The target was riboflavin synthase, the enzyme that catalyses the last step of riboflavin biosynthesis, from a bacterium of the candidate phyla.

Target sequence, possibly a single domain: MFSGIVVEVGKIRKVVRKSLIRLEIVSNLDLTIGDSVSVDGVCLTVVKRTKGYFAVEISQDTANRTTLKKISTGKEVNLEPPLRVGDYLSGHFVSGHVDTTSRIIRKRKIDGEFIYTFSIPKGGVDYLIPMGSITIDGISFTVKEVERNYFSVTVIPQTIKSTTIGNKKVGDLVNIEYDLIARYLKQWTSRS

Starting design, a 63-residue minibinder with two helices joined by a loop: DKELDEFIEELLEEFLKKALKEVEEYKKRGVGGFSSDISEEEIKKILKFLEKEFRKFLKEAFQ

This is the structural model for those sequences.
Amino acid sequence: MFSGIVVEVGKIRKVVRKSLIRLEIVSNLDLTIGDSVSVDGVCLTVVKRTKGYFAVEISQDTANRTTLKKISTGKEVNLEPPLRVGDYLSGHFVSGHVDTTSRIIRKRKIDGEFIYTFSIPKGGVDYLIPMGSITIDGISFTVKEVERNYFSVTVIPQTIKSTTIGNKKVGDLVNIEYDLIARYLKQWTSRS
Amino acid sequence: DKELDEFIEELLEEFLKKALKEVEEYKKRGVGGFSSDISEEEIKKILKFLEKEFRKFLKEAFQ
Repeated sequence: MFSGIVVEVGKIRKVVRKSLIRLEIVSNLDLTIGDSVSVDGVCLTVVKRTKGYFAVEISQDTANRTTLKKISTGKEVNLEPPLRVGDYLSGHFVSGHVDTTSRIIRKRKIDGEFIYTFSIPKGGVDYLIPMGSITIDGISFTVKEVERNYFSVTVIPQTIKSTTIGNKKVGDLVNIEYDLIARYLKQWTSRS
Repeated sequence: DKELDEFIEELLEEFLKKALKEVEEYKKRGVGGFSSDISEEEIKKILKFLEKEFRKFLKEAFQ
């Protein structure tokens, strides 16, 4: 489990594409083999740990659902270690199970606020609550506006500076995980 | 484990506080199949359901 608070921006050191995709990621996180780690919001298991980098393996199914399918050497990724007993709760409750991808449609600065607008994936509007939470590339955001085909979030300057989101361009893909509350509410209304 | 159980209850309390706010926002906006006239009794049933689902999630997350 994660909170959607990025701790470190890692760099892809090596990509090997066979039956699984293996990533080597430059990182100073305190990780050991068998630990979970969020990589751009994707929960992956550490399979190798060396001073300076760790490795993870990605199934084709996980790759196909996420931005990691086309990840390349030199790219940066958002990293978060798993929530530990006694940790403070910042952000929201994040599983690390990416639901789908979306695209950045627009980036604006309005009255000192940074506002990013994203496309809504098919069927996704039901999982978006104004003032609710959403996870984008492993980053917890508060939903600002929801329209038929797009939604927006406010991005504070610290998030631009400390995550990969500030380097993303209009048209770029991002990983989306919907809020657990929104998912459970959808389950509730579908039952009744 | 006493420490784990206490942590789970803290997480659940924060989750339910946030869930109540979001249920009220759904009701106010009439989205997600919610009517603006949902009773307090129905809200209690929804929160009980959300608690049950989140407890399952936490048990899997901390196994």

The site comprised the target's Met1, loop residues between Leu83 and Ser95, a stretch from Asp126 to Gly132, and Asp179 with the helix from Leu180 to Arg191. All structures and binding outcomes here were computed, and none was measured. Mutations were always in the binder, and the residues they touched belonged to the target.

## Candidate 1: positions 25 and 49

This candidate had glutamine in place of Glu25, which lay against Ile129, and glutamate in place of Phe49, which covered Tyr184, Gln187 and Trp188. Predicted recognition of the target was far poorer than for the starting design, which remained the current lead. Gln25 only grazed the target. Glu49 gained a hydrogen bond to Tyr184 and a salt bridge to Arg191 but left Gln187 and Trp188, suggesting that exposed polar bonds were a poor trade for aromatic packing.

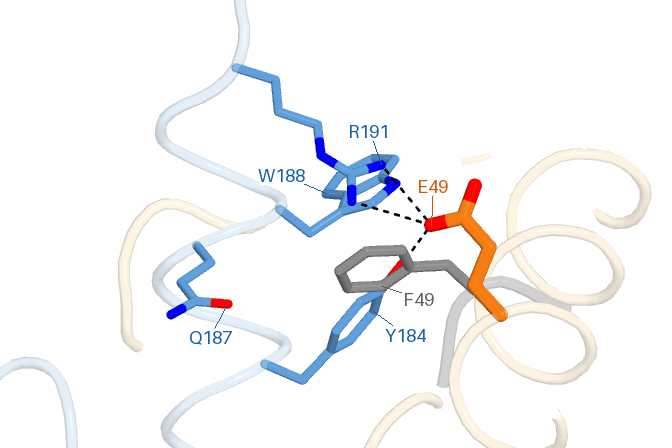
Glutamate (orange) in place of Phe49 (gray), with the target's Tyr184, Gln187, Trp188 and Arg191 in blue. The close-ups each come from a single predicted structure, whose polar contacts are dashed; the text counts only contacts that most of the models share.

## Candidate 2: positions 49 and 54

Histidine in place of Phe49 came with tyrosine in place of Phe54. The first phenylalanine had covered Tyr184, Gln187 and Trp188, and the second Phe93 and Leu180. The pair was predicted to underperform the current lead by a wide margin. No reliable binding arrangement emerged, so contacts could not explain the loss, though both new rings were more polar.

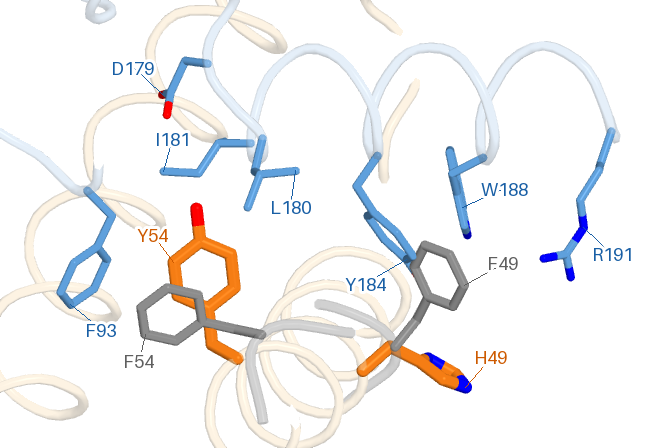
Tyrosine in place of Phe54 and histidine in place of Phe49, with target residues including Phe93, Leu180, Tyr184 and Trp188.

## Candidate 3: positions 11 and 49

Alanine went in place of Leu11, which touched Met1, Leu83 and Phe93, and isoleucine in place of Phe49, the partner of Tyr184, Gln187 and Trp188. Modelled affinity fell steeply. Ala11 reached only Phe93, and Ile49 merely brushed Trp188 and Arg191. Both were still nonpolar, so size and shape probably mattered.

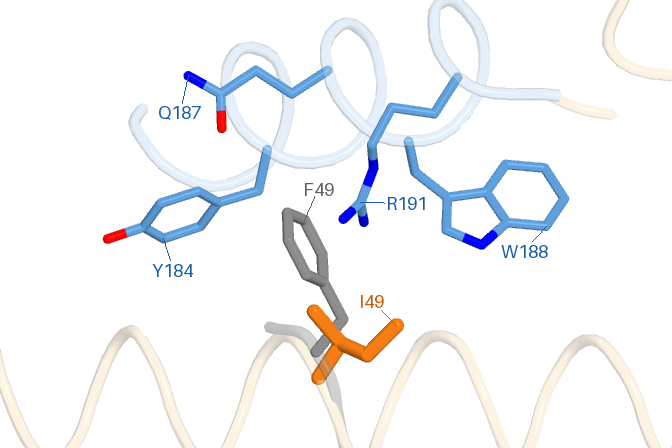
Isoleucine in place of Phe49, with the target's Tyr184, Gln187, Trp188 and Arg191.

## Candidate 4: positions 50 and 54

The mutations were alanine in place of Leu50, which rested on Tyr184 and Leu185, and glutamate in place of Phe54, which met Phe93 and Leu180. With both present, predicted binding was much weaker than for the current lead. Ala50 kept only Tyr184. Glu54 hydrogen-bonded to Tyr184 but also lay against Phe93, where shielding its charge from water was probably costly.

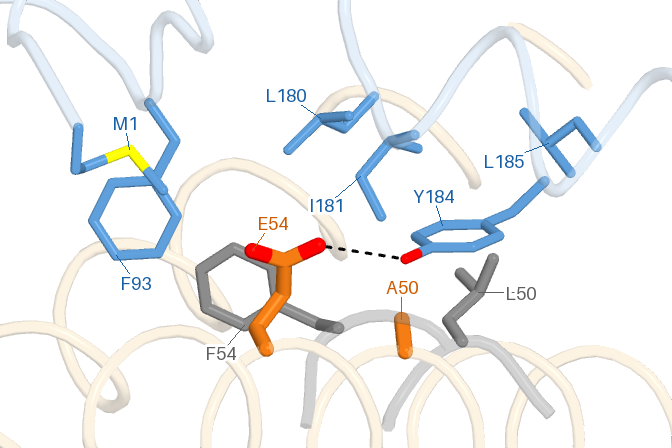
Glutamate in place of Phe54 and alanine in place of Leu50, with target residues including Phe93, Leu180, Tyr184 and Leu185.

## Candidate 5: positions 34 and 54

Leucine went in place of Phe34, a loop residue touching Thr189, and proline in place of Phe54, the partner of Phe93 and Leu180. In this variant, computed recognition was far poorer. Leu34 still met Thr189, while Pro54 touched only Tyr184. Proline was the likelier culprit, since it removed an aromatic ring and cannot donate the backbone hydrogen bond that a helix needs.

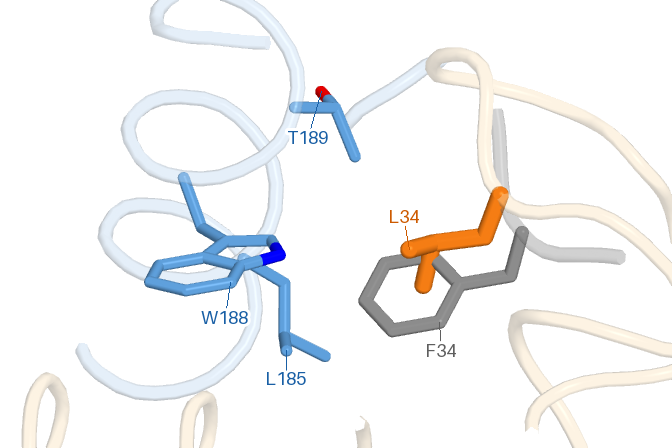
Leucine in place of Phe34, with the target's Leu185, Trp188 and Thr189.

## Candidate 6: positions 25 and 29

Late in the first helix, leucine went in place of Glu25, which touched Ile129, and tyrosine in place of Arg29, which touched Pro130. The candidate was predicted to outperform the starting design and became the current lead, carrying both mutations forward. Leu25 spanned Ile129 and Met131, Tyr29 covered Ile129 and Pro130, and the binder's Val31 also reached Ile129. This nonpolar patch plausibly suited a leucine and an aromatic ring better than two charged side chains, though neither mutation was tried alone.

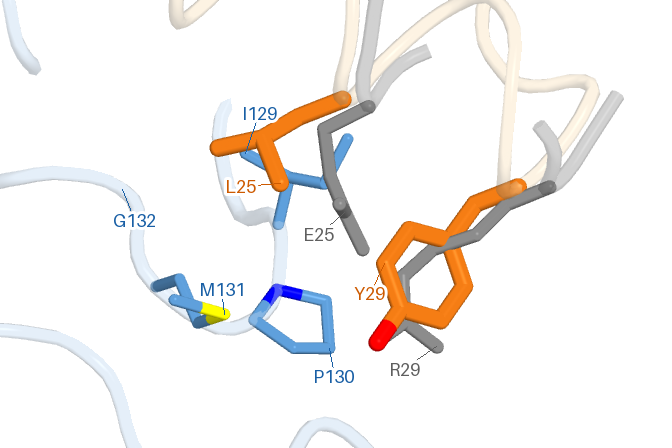
Leucine in place of Glu25 and tyrosine in place of Arg29, with the target's Ile129, Pro130, Met131 and Gly132.

## Candidate 7: positions 3 and 7

Aspartate went in place of Glu3, which grazed Val85, and methionine in place of Phe7, which lay along the target loop from Leu83 to Gly86. Predicted affinity fell below that of the current lead. Asp3 made no lasting contact, and Met7 held only Val85. A flexible chain apparently covered this loop less well than a flat ring.

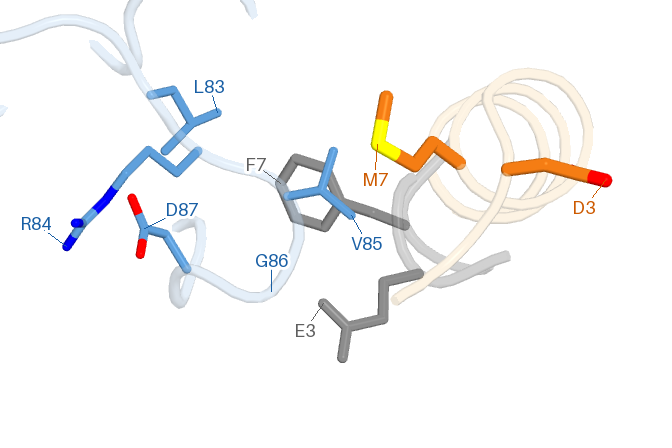
Methionine in place of Phe7 and aspartate in place of Glu3, with target residues Leu83 to Asp87.

## Candidate 8: positions 7 and 58

Here tryptophan stood in place of Phe7, which covered Leu83 to Gly86, and proline in place of Leu58, which touched Met1. Binding was expected to be weaker than for the current lead. Trp7 kept the loop contacts and added a hydrogen bond to the Asp87 backbone. Pro58 lost Met1, and the binder's Leu11 lost Met1 and Leu83. Proline may have distorted the second helix, or the bulkier ring may have displaced Leu11.

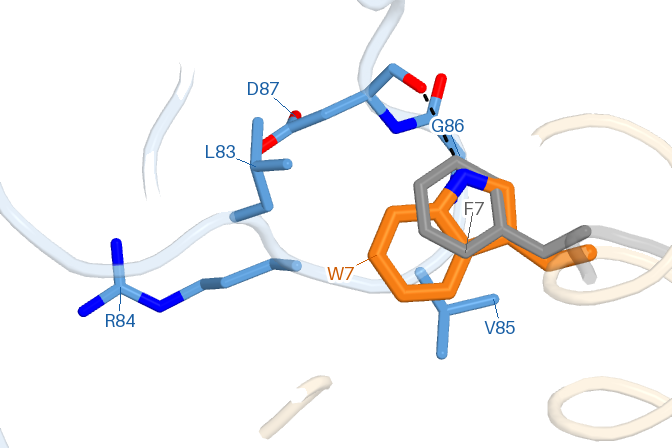
Tryptophan in place of Phe7, with target residues Leu83 to Asp87.

## Candidate 9: positions 7 and 26

Isoleucine in place of Phe7, the ring on Leu83 to Gly86, accompanied glutamate in place of Tyr26, which bridged Ile129 and Leu185. Modelled recognition was far poorer. Ile7 retained only Val85, and Glu26 only Ile129. Reduced packing at both sites, with a new charge beside a nonpolar patch, was the likely cause.

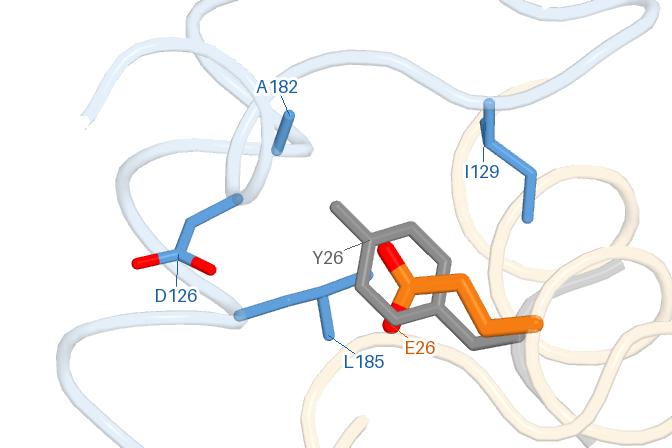
Glutamate in place of Tyr26, with the target's Asp126, Ile129, Ala182 and Leu185.

## Candidate 10: positions 22 and 32

Valine went in place of Glu22, which touched Ile181 and sat near the like charge of Asp179. Methionine went in place of Gly32, whose backbone hydrogen-bonded to Thr189. This pair outperformed the current lead in the prediction, and both mutations were kept in the new lead. Val22 still touched Ile181, while Met32 gave up the hydrogen bond and reached from the binder's loop to Asp126, Leu185 and Lys186. Relief of charge repulsion, added packing or both could explain the gain.

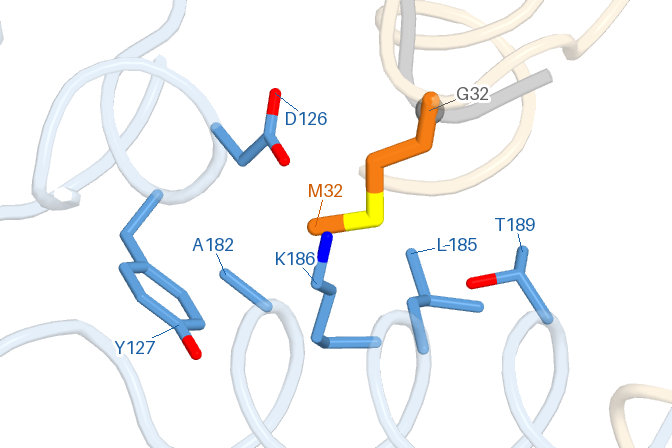
Methionine in place of Gly32, with target residues including Asp126, Leu185, Lys186 and Thr189.

## Candidate 11: positions 14 and 44

The binder received isoleucine in place of Glu14, which touched Phe93, and glutamate in place of Lys44, which had no stable partner. Its computed affinity held steady, and neither mutation was retained. Ile14 still met Phe93 and Glu44 stayed clear of the target, consistent with a largely unchanged interface.

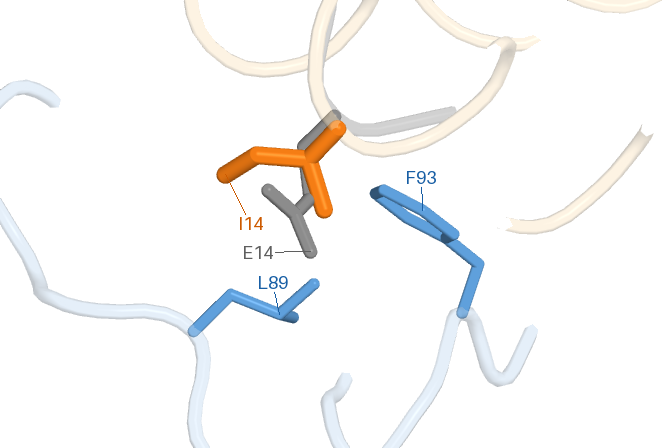
Isoleucine in place of Glu14, with the target's Leu89 and Phe93.

## Candidate 12: positions 7 and 14

Tyrosine in place of Phe7, which covered Leu83 to Gly86, was paired with isoleucine in place of Glu14, beside Phe93. Predicted binding was about the same as for the current lead, which stayed. Ile14 kept Phe93, while Tyr7 preserved the loop contacts and hydrogen-bonded to the backbones of Arg84 and Asp87. Those bonds may only have replaced ones otherwise made with water.

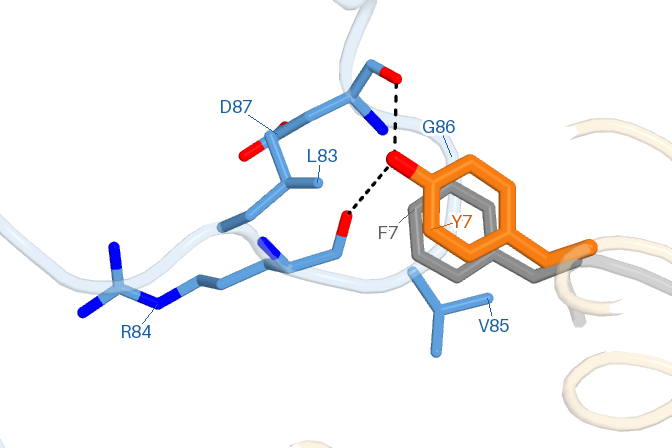
Tyrosine in place of Phe7, with target residues Leu83 to Asp87.

## Candidate 13: positions 50 and 60

Alanine in place of Leu50, which touched Tyr184 and Leu185, came with lysine in place of Glu60, which lacked a persistent contact. Predicted recognition was intact but no better, so the current lead stood. Ala50 kept only Tyr184, and Lys60 remained off the interface. This tolerance pointed to Glu54 as the main liability in candidate 4, although the lead had changed since then.

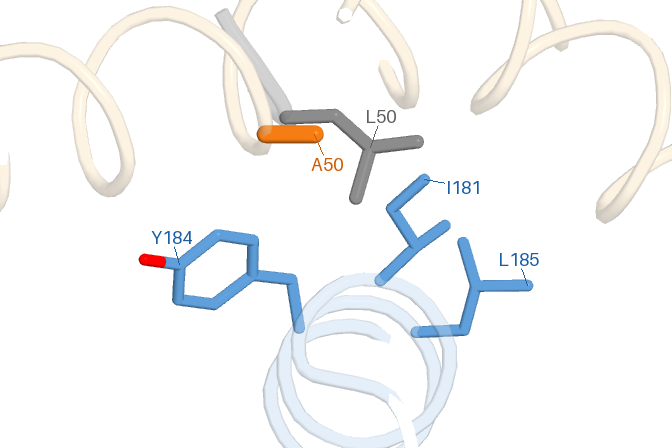
Alanine in place of Leu50, with the target's Ile181, Tyr184 and Leu185.

## Candidate 14: positions 4 and 7

Threonine went in place of Leu4, which skimmed Val85, and tyrosine in place of Phe7, along Leu83 to Gly86. The pair was predicted to match the current lead and was not adopted. Thr4 settled against Val85, and Tyr7 again bonded to the Arg84 and Asp87 backbones. The ring seemed to matter more than its hydroxyl.

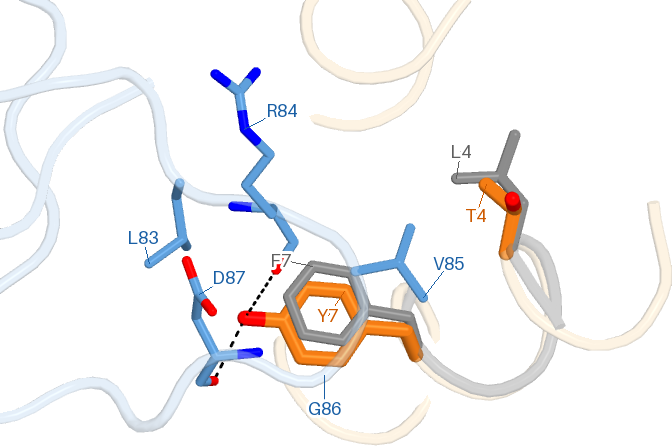
Tyrosine in place of Phe7 and threonine in place of Leu4, with target residues Leu83 to Asp87.

## Candidate 15: positions 19 and 29

Glutamine was put in place of both Ala19, which sat against Ile181, and Tyr29, which covered Ile129 and Pro130. Expected affinity dropped sharply. Gln19 scarcely met Ile181, and Gln29 lost Pro130. A longer polar chain may have fitted poorly at position 19, but its effect could not be separated from the loss of the ring at 29.

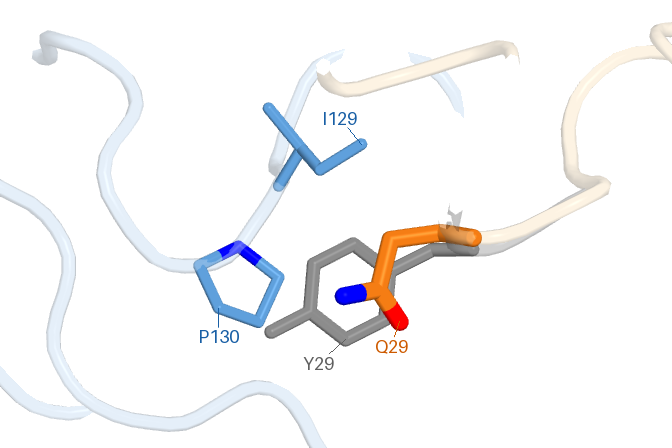
Glutamine in place of Tyr29, with the target's Ile129 and Pro130.

## Candidate 16: positions 5 and 14

Glutamate in place of Asp5, which had no regular target contact, joined isoleucine in place of Glu14, next to Phe93. Modelled binding was about as strong as for the current lead, which was retained. Glu5 found no partner, and Ile14 touched Phe93. A nonpolar side chain at position 14 again appeared to add little.

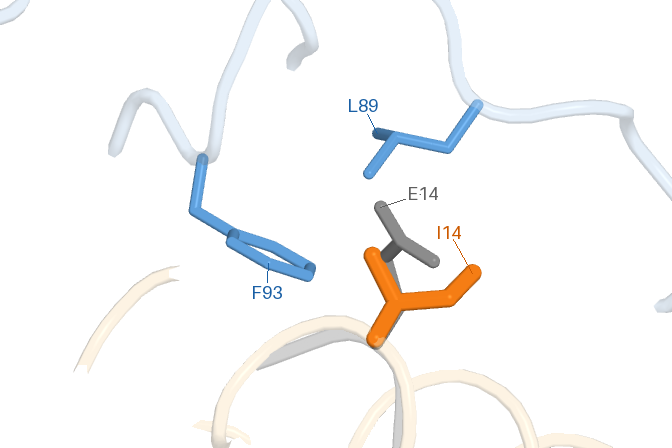
Isoleucine in place of Glu14, with the target's Leu89 and Phe93.

## Candidate 17: positions 26 and 49

Phenylalanine went in place of Tyr26, which touched Ile129 and Leu185 and hydrogen-bonded to the Asp126 backbone. Valine went in place of Phe49, which covered Tyr184, Gln187, Trp188 and Arg191. In this variant, predicted recognition was poorer. Phe26 lost the hydrogen bond but kept its packing and added Ala182, whereas Val49 held only Trp188. The shrunken contact at position 49 was the likelier cause, though the missing hydroxyl may have contributed.

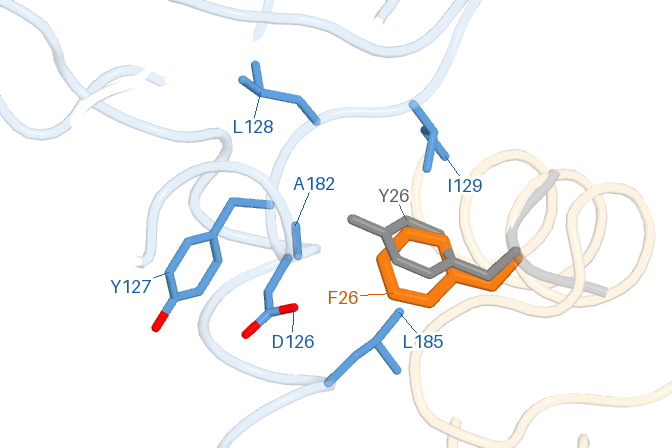
Phenylalanine in place of Tyr26, with target residues including Asp126, Ile129, Ala182 and Leu185.

## The final design and the target's preferences

The best design was candidate 10, predicted to bind far better than the start, with a confidently modelled interface. It carried valine in place of Glu22, leucine in place of Glu25, tyrosine in place of Arg29 and methionine in place of Gly32.

Final sequence: DKELDEFIEELLEEFLKKALKVVELYKKYGVMGFSSDISEEEIKKILKFLEKEFRKFLKEAFQ

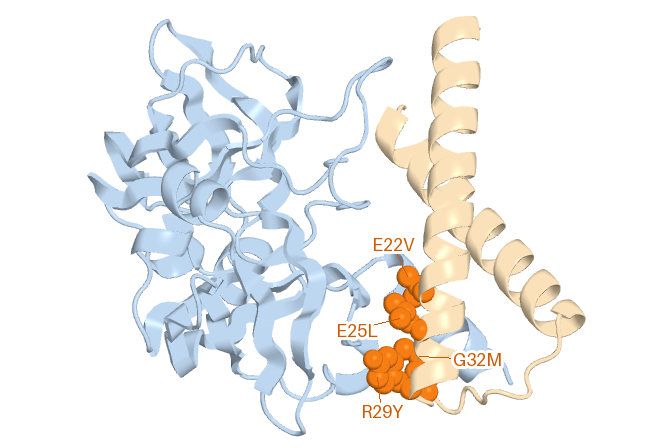
The final complex, with the target in pale blue, the binder in pale orange and the side chains that differ from the start as orange spheres.

The predictions favored a broad, mostly nonpolar interface, although mutations came in pairs and single-position preferences remained inferences. Aromatic binder residues appeared to carry much of it: phenylalanine or tyrosine at position 7 on the target's Leu83 to Gly86, tyrosine at 26 between Ile129 and Leu185, phenylalanine at 49 on Tyr184 and Trp188, and phenylalanine at 54 beside Phe93. The gains came with leucine at 25 and tyrosine at 29 over the target's Ile129 to Met131, and with uncharged valine at 22 on Ile181 and methionine at 32 reaching Leu185. The binder's Leu11 and small Ala19 looked worth keeping, while positions 4, 5, 14, 44, 50 and 60 tolerated the mutations tried.

The predictions disfavored designs that replaced the interface rings at 7, 26, 29, 49 or 54 with smaller or charged side chains, set charges against the nonpolar patches, or put proline in the second helix. Added hydrogen bonds and salt bridges brought no evident predicted gain, and did not rescue candidates that had lost packing.